The nanobody (VHH) in this example covered a mostly helical surface of a DUF4259 domain-containing protein from Paracoccaceae, where hydrophobic side chains lay among polar and charged ones. All structures and outcomes here were computed, and none was checked by experiment.

Target sequence: MGTFGPGPLDNDTALDFLSEAERREDVLAALEGLKPHLGQSVPADLSERALAAAELVAFAMGRGRTDTAARLDDRIRAMDLSDLVEAARESVSGVMMGGELLDLWGEGDPAEFNSAISDLIDRLNPEVPYTPEPEMDDAPKAVCCFCNSPIGTEKAFEIDVRFQSTSFSESSWPKTAHVGCLNARLDPRHFVQAWTIEDPD

Starting nanobody: QVQLQESGGGLVQAGGSLRLSCAASGTISDRYVSGWYRQAPGKQREWVAGIVDDRSTQYADFVKGRFTISRDNAKNTVFLQMNSLKPEDTAVYYCNRRDFSSKTPTSPWGKGTQVTVSS

The two are predicted to dock like this:
Amino acid sequence: MGTFGPGPLDNDTALDFLSEAERREDVLAALEGLKPHLGQSVPADLSERALAAAELVAFAMGRGRTDTAARLDDRIRAMDLSDLVEAARESVSGVMMGGELLDLWGEGDPAEFNSAISDLIDRLNPEVPYTPEPEMDDAPKAVCCFCNSPIGTEKAFEIDVRFQSTSFSESSWPKTAHVGCLNARLDPRHFVQAWTIEDPD
Amino acid sequence: QVQLQESGGGLVQAGGSLRLSCAASGTISDRYVSGWYRQAPGKQREWVAGIVDDRSTQYADFVKGRFTISRDNAKNTVFLQMNSLKPEDTAVYYCNRRDFSSKTPTSPWGKGTQVTVSS
Repeated sequence: MGTFGPGPLDNDTALDFLSEAERREDVLAALEGLKPHLGQSVPADLSERALAAAELVAFAMGRGRTDTAARLDDRIRAMDLSDLVEAARESVSGVMMGGELLDLWGEGDPAEFNSAISDLIDRLNPEVPYTPEPEMDDAPKAVCCFCNSPIGTEKAFEIDVRFQSTSFSESSWPKTAHVGCLNARLDPRHFVQAWTIEDPD
Repeated sequence: QVQLQESGGGLVQAGGSLRLSCAASGTISDRYVSGWYRQAPGKQREWVAGIVDDRSTQYADFVKGRFTISRDNAKNTVFLQMNSLKPEDTAVYYCNRRDFSSKTPTSPWGKGTQVTVSS
């Protein structure tokens, strides 16, 4: 498995780094690993490690993403990374100047990647206001449209319900459903398969 | 599309200073990366310095400590302050720009601005 999303921790290289990092110095090494390659084609794995390390620095500033917080174990959360903010900012700048990672995203639709990195840049800048995302308890919870029960952390279908009209465009609004709840309402010949994507954790 | 124009080059004696400007016009994003590059006769174009947004900077080893990249958001201009110039810095200097929010990441290369450093 390689990449599961556009975020700094959304790839196998980042997860390997998280499993390997033991000390502040490992984080610094990941931040600086791309420097010899500046002005050349920076290898994608070095860029991915740098972005993962920069996300850890953002967490140490109290400016981490809550949707990825569960991926950090207690060892990583305990690291004192407070003196690495400028190194992290320089490292992300180096990634954005070019290389294999940017070329790979540029071959497709880089908008989500660009947005994720722009967000990381802002979180690493103390002068930019930071609004933490609500805790899970305060966030709107997805609810299964068939049983009206919460969809915790399990996989679920998103169902677009659209009205069909002979006169003009239809509105739609998405619904969320447990995999089993949807299939329980379908004829077995029409069961929808839940395609499994390897979860980031 | 963003259009870029380099200026501020010229002839200067070794040890002197110049400030290059990279002015942008056209459709402008406020989130971008920009860089300075140079090309001497018979050589490949090489990266000199880069800036992300208005603060995060990087420099090639051969210019570190002598050159400073900066930007002025109000003027849509990126600068390269070049101090302690050496004859080896003689080249045509180019800028580029890549917008974070766009699928079209790089502006076309311009004509550049000539920097000539005499002994």

Residues are numbered sequentially along each chain, without an antibody numbering scheme. At the start, binder V33, W47 and Q58 packed against target M97, while binder R31 and F100 reached the helix carrying target S118 and I121. Every mutation was made in the binder, and each trial was compared with the best design so far, called the reference.

## Trial 1: R31N+G50Y

R31N+G50Y was predicted to be severely damaging. In CDR1, R31 had hydrogen-bonded to target S118 and formed a salt bridge with D122; in CDR2, G50 had just brushed target M97. The variant could not be placed reliably. Asparagine lacks arginine's charge and reach, and tyrosine needs far more room than glycine, so either could have been responsible.

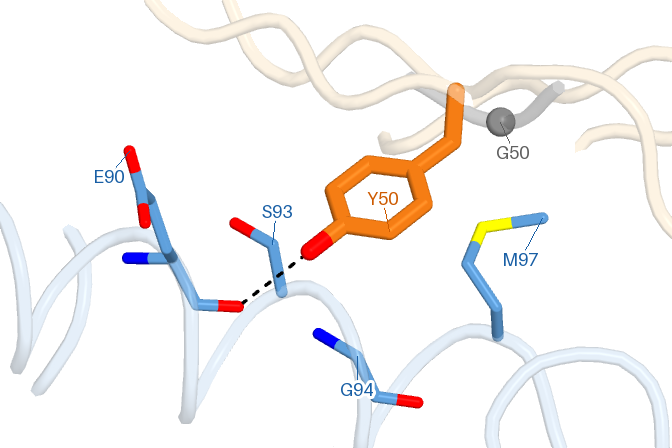
G50Y near target S93, G94 and M97, with the old residue gray, the new side chain orange and the target's residues blue. Dashes in these pictures mark polar contacts in a single prediction; only those that persist from model to model count as bonds in the text.

## Trial 2: R31P+G50R+Q58L

With R31P+G50R+Q58L, computed binding went down sharply, and no dependable pose emerged. Proline could not reproduce R31's polar contacts, arginine added bulk at position 50, and leucine in CDR2 could not make Q58's hydrogen bond to the backbone of target E90. Their separate effects were unresolved.

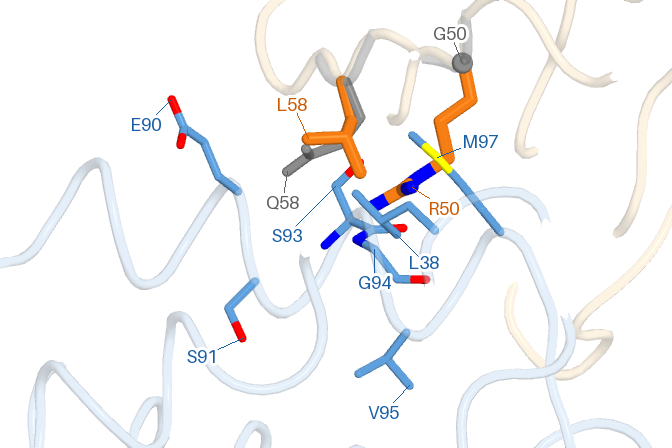
Q58L and G50R near target E90, S93 and M97, with the variant laid onto the reference pose.

## Trial 3: R98M

R98M alone greatly reduced predicted binding. The CDR3 arginine had donated a hydrogen bond to the backbone of target M96, and without it the pose became uncertain. Methionine is long but neutral and cannot donate such bonds, suggesting that the charged, polar tip mattered.

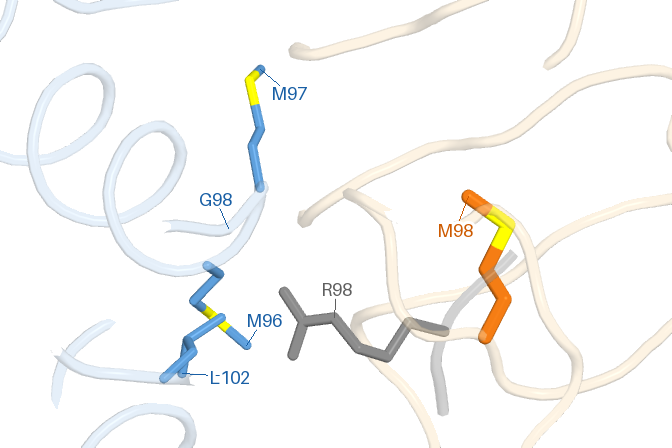
R98M beside target M96, M97 and L102.

## Trial 4: G50R

G50R on its own was expected to hurt binding. The light touch of G50 on target M97 gave way to an unsettled pose. A glycine with few contacts can look like an empty site, but this one probably left space that the target needed for a close approach.

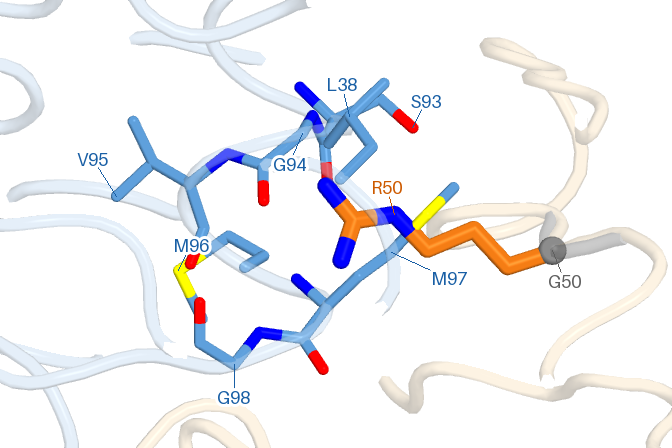
G50R near target S93, G94 and M97, with the variant laid onto the reference pose.

## Trial 5: D54R

D54R lowered predicted binding and left the complex poorly defined. This CDR2 aspartate had no lasting contact with the target, so the contacts did not explain the loss. The charge reversal may have acted at longer range or altered the loop.

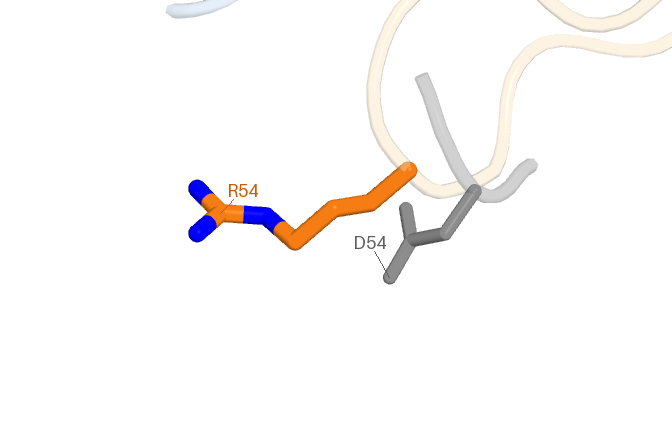
D54R, with no target residue close enough to be drawn.

## Trial 6: R31T+D53R+S102A

Computed binding fell with R31T+D53R+S102A, and no reliable placement was found. D53 in CDR2 had sat near the like charge of target D122, so arginine might have seemed a natural fit. However, threonine removed R31's salt bridge to that same residue, which may have outweighed any gain. Binder S102, in CDR3, had made no consistent contact.

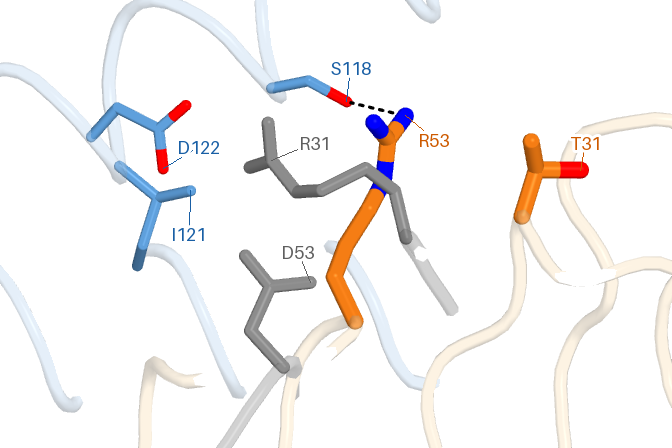
R31T and D53R near target S118, I121 and D122.

## Trial 7: G50D+S56W

G50D+S56W was expected to hurt binding badly. S56 in CDR2 had lain close enough to hydrogen-bond through its backbone to target S93, and G50 had grazed target M97. The variant's pose was uncertain; a charge beside methionine and a large ring at a close approach were both plausible causes.

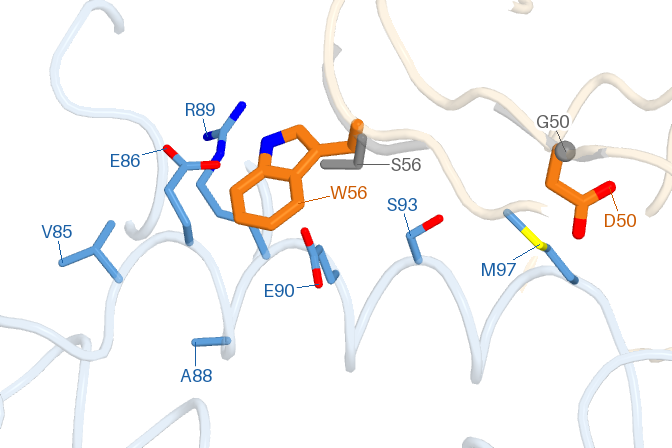
S56W and G50D near target R89, S93 and M97, with the variant laid onto the reference pose.

## Trial 8: R31N+R98A+S102G

R31N+R98A+S102G brought a large drop in predicted binding, with no trustworthy pose. It removed the arginines that had engaged target S118, D122 and the M96 backbone, while binder S102 had little contact to lose. Given trial 3, losing R98 may have been enough.

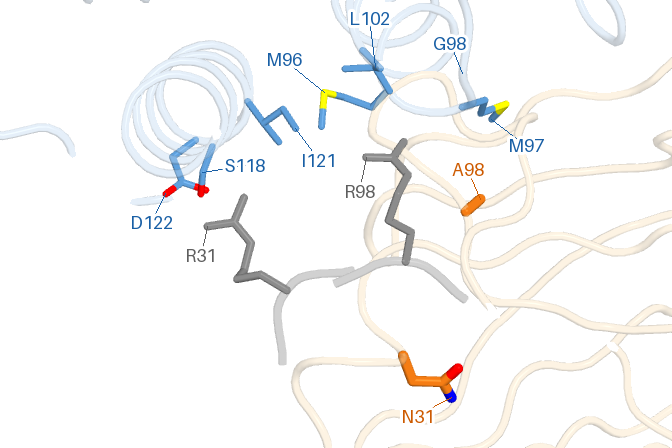
R31N and R98A near target M96, S118 and D122, with the variant laid onto the reference pose.

## Trial 9: T57R+K103I

T57R+K103I was predicted to be tolerated, without a gain that would replace the reference. In CDR2, T57 had skimmed target E90 and S93, and arginine only skimmed E90. In CDR3, packing of K103 on target D109 became packing of isoleucine on P110. Both positions appeared peripheral.

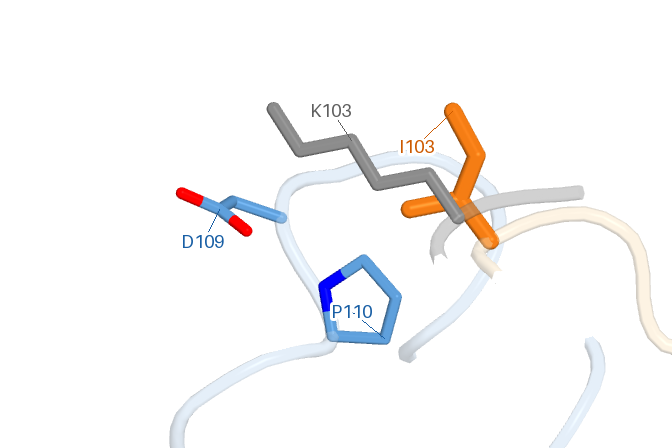
K103I beside target D109 and P110.

## Trial 10: R31E+G50A+F100P

Predicted binding was reduced by R31E+G50A+F100P, and the pose was left in doubt. Glutamate reversed the charge that had paired with target D122, and alanine added a methyl group near target M97. In CDR3, proline replaced a ring that had packed on target M96 and I121, and may have disturbed the backbone hydrogen bond to target N114. No single cause could be assigned.

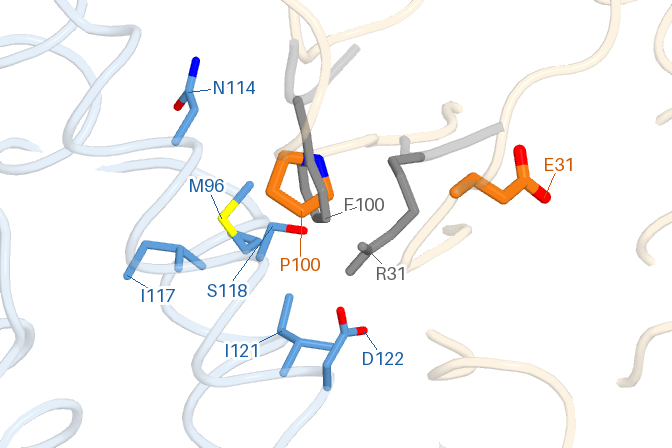
F100P and R31E near target M96, N114, I121 and D122.

## Trial 11: S56R

S56R by itself was predicted to be highly damaging. Serine had made its hydrogen bond to target S93 through the backbone, yet the arginine variant found no convincing pose. A backbone contact can still depend on the side chain, and this spot probably suited a small, neutral one.

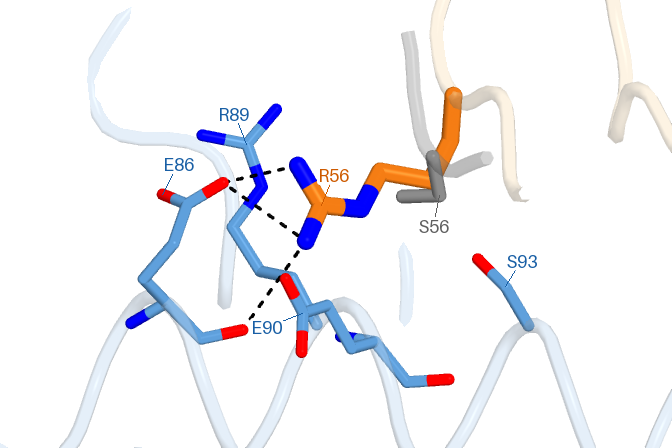
S56R near target E86, R89, E90 and S93.

## Trial 12: V33D+S56D+Q58K

V33D+S56D+Q58K sent computed binding steeply down, with no well-defined complex. V33 in CDR1 and Q58 had packed on target M97, and S56 had bonded to target S93. All became charged, and the cost of burying charge against a hydrophobic patch was a likely explanation. The starting design remained the reference.

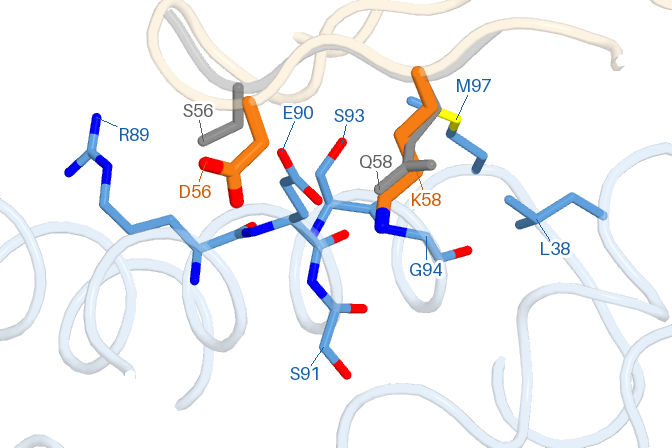
Q58K and S56D near target E90, S93 and M97, with the variant laid onto the reference pose.

## Trial 13: Q58L+T104E

Q58L+T104E improved predicted binding and became the reference. Leucine kept packing on target E90 but gave up glutamine's backbone hydrogen bond there and its contact with target M97. Position 104 in CDR3 had no steady contact before or after. The contacts did not explain the gain, and neither mutation was tested alone, but Q58L was evidently acceptable without its partners from trial 2.

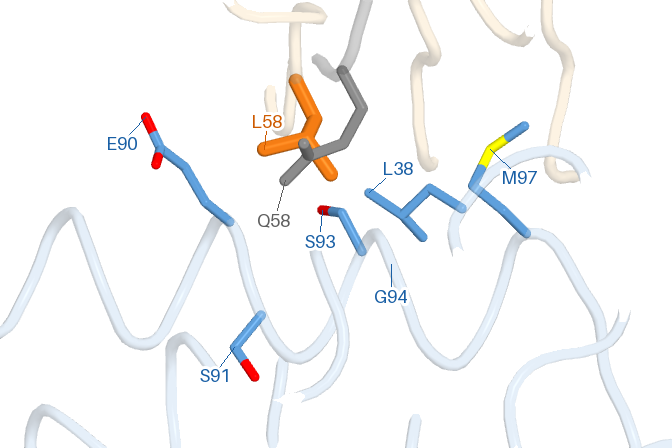
Q58L among target L38, E90, S93 and M97.

## Trial 14: D53F

D53F was predicted to be advantageous and was carried forward. Aspartate had hardly reached target I121, whereas phenylalanine packed on M96, S118 and I121. Covering this largely hydrophobic patch with a ring probably drove the gain.

Nearby, binder V52 gained packing on target M96, and binder D54 and S56 formed a salt bridge and a hydrogen bond, respectively, with target R89. Binder F100 lost its packing on target S118 and I121, and binder R98 lost its bond to the M96 backbone, so that bond was not indispensable here.

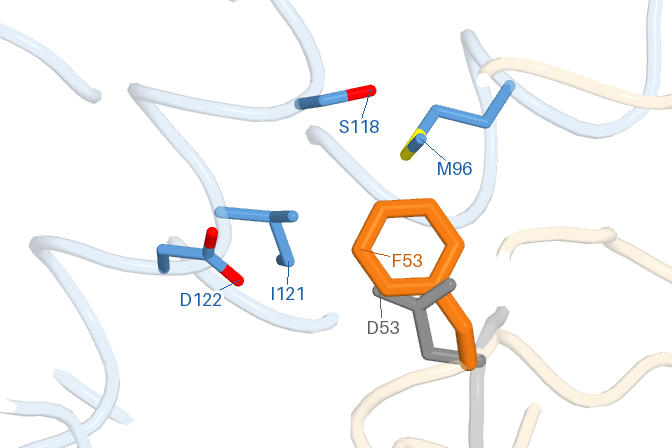
D53F beside target M96, S118, I121 and D122.

## Trial 15: R55G

R55G left predicted binding essentially unchanged and was not kept. This CDR2 arginine had formed a salt bridge with target E127 in the starting design but had no persistent contact in the current reference. Glycine made none either, so little was at stake in this pose.

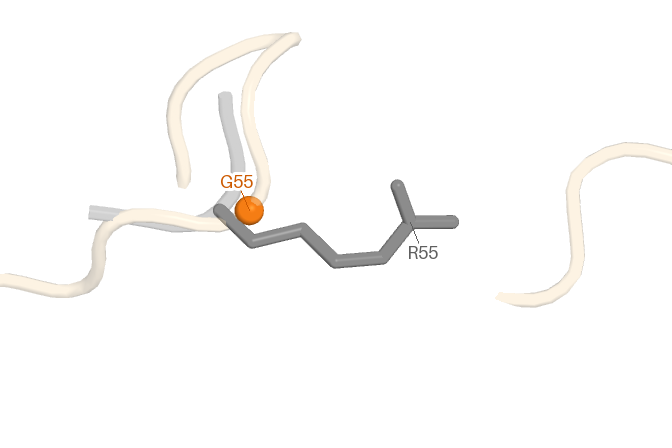
R55G, with no target residue near enough to be drawn.

## Trial 16: G50N+D54L

G50N+D54L was expected to hurt binding greatly. Asparagine gained a hydrogen bond to target S93, but leucine lost D54's salt bridge with target R89, and the pose shifted. Framework Y37 took up packing on target G39 as W47 lost it, and binder L58 came off target S93. The new hydrogen bond apparently could not offset the lost charge pair and the rearrangement.

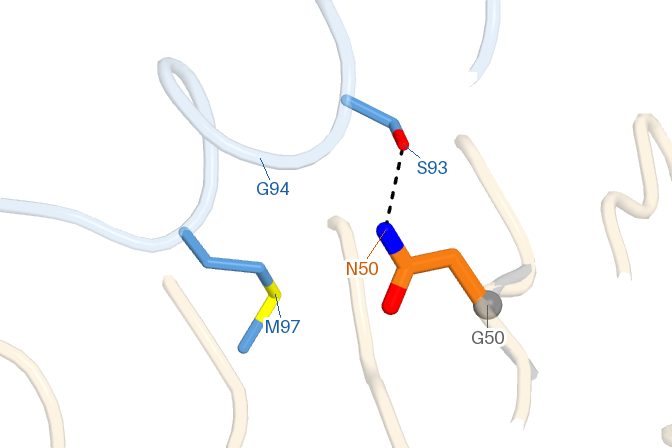
G50N near target S93, G94 and M97, with the reference binder laid onto the new pose.

## Trial 17: S34M+F100L+S101D

With S34M+F100L+S101D, computed binding went up, and the variant became the reference. Position 34 in CDR1 still only grazed target M97. F100 had packed on target M96, N114 and I117; the smaller leucine kept M96 and made a backbone hydrogen bond to N114. Aspartate at 101 in CDR3 also hydrogen-bonded to target N114, where serine had made no regular contact.

The pose shifted, and binder R31 left target D122 to engage A111, N114 and S115, while the bonds from binder D54 and S56 to target R89 disappeared. The polar network around N114 may have supplied the gain, though no single mutation could be credited.

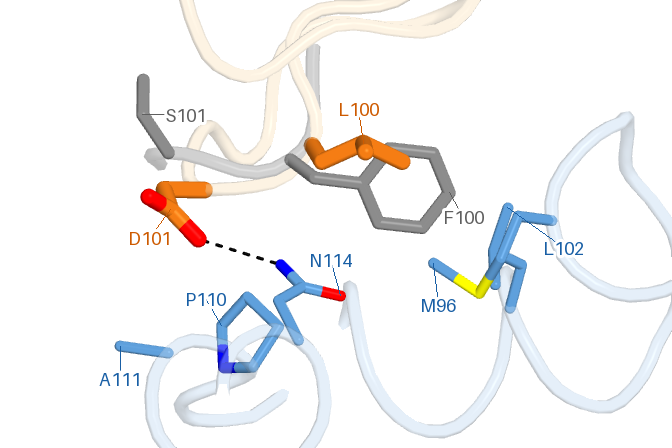
F100L and S101D near target M96, A111 and N114, with the previous binder laid onto the new pose.

## Trial 18: V52I+R55G+D101T

V52I+R55G+D101T strongly reduced predicted binding and was discarded. V52 in CDR2 had packed on target S93 and M96, whereas isoleucine met I121, and threonine lost D101's hydrogen bond to target N114. R55 had by now acquired hydrogen bonds to target S118 and a salt bridge with D122, all lost with glycine.

The pose moved again, returning binder R31 from target A111, N114 and S115 to S118 and D122, while binder Y37 bonded to the backbone of target M97. R55G, tolerated in trial 15, may have become costly once the arginine had partners, although the other mutations could also have contributed.

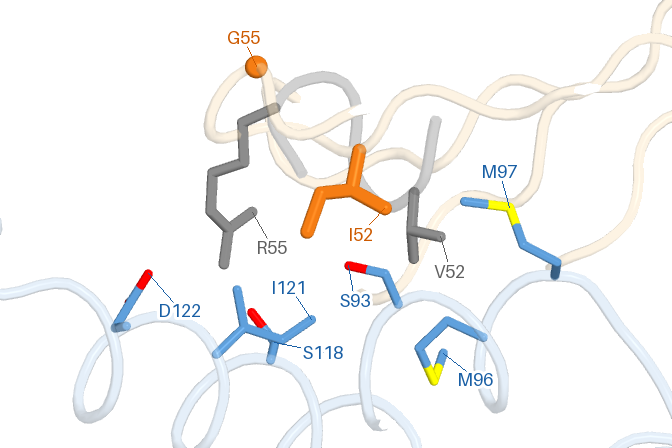
V52I and R55G near target S93, M96, S118 and D122.

## The resulting design

The best design came from trial 17 and carried S34M+D53F+Q58L+F100L+S101D+T104E. Its predicted binding was greatly improved over the start, and its interface was modelled with confidence.

Final nanobody: QVQLQESGGGLVQAGGSLRLSCAASGTISDRYVMGWYRQAPGKQREWVAGIVFDRSTLYADFVKGRFTISRDNAKNTVFLQMNSLKPEDTAVYYCNRRDLDSKEPTSPWGKGTQVTVSS

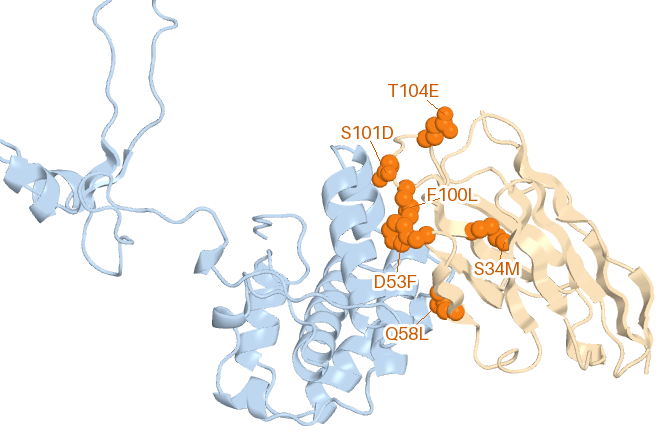
The whole final complex, with the target pale blue, the binder pale orange and the side chains that differ from the start as orange spheres.

The predictions favored hydrophobic cover for target M96, M97 and I121. An aromatic ring at binder position 53, the only isolated improvement, spanned M96, I117 and I121. Binder V52 and L100 also packed on target M96, V33 and W47 on M97, and Y37, W47 and L58 around the L38 and G39 loop.

Around that core, the predictions favored matched polar partners. Binder R31 and D101 engaged the target around N114, while binder R55, K64 and R98 formed salt bridges with target D122, E90 and D103, respectively.

They also favored keeping glycine at binder position 50 and serine at 56, close to target S93. The clearest changes to avoid were arginine at 50, 54 or 56 and loss of R98. Replacing R31 or putting charge at 33 also looked unfavorable, though both were tested only alongside other mutations.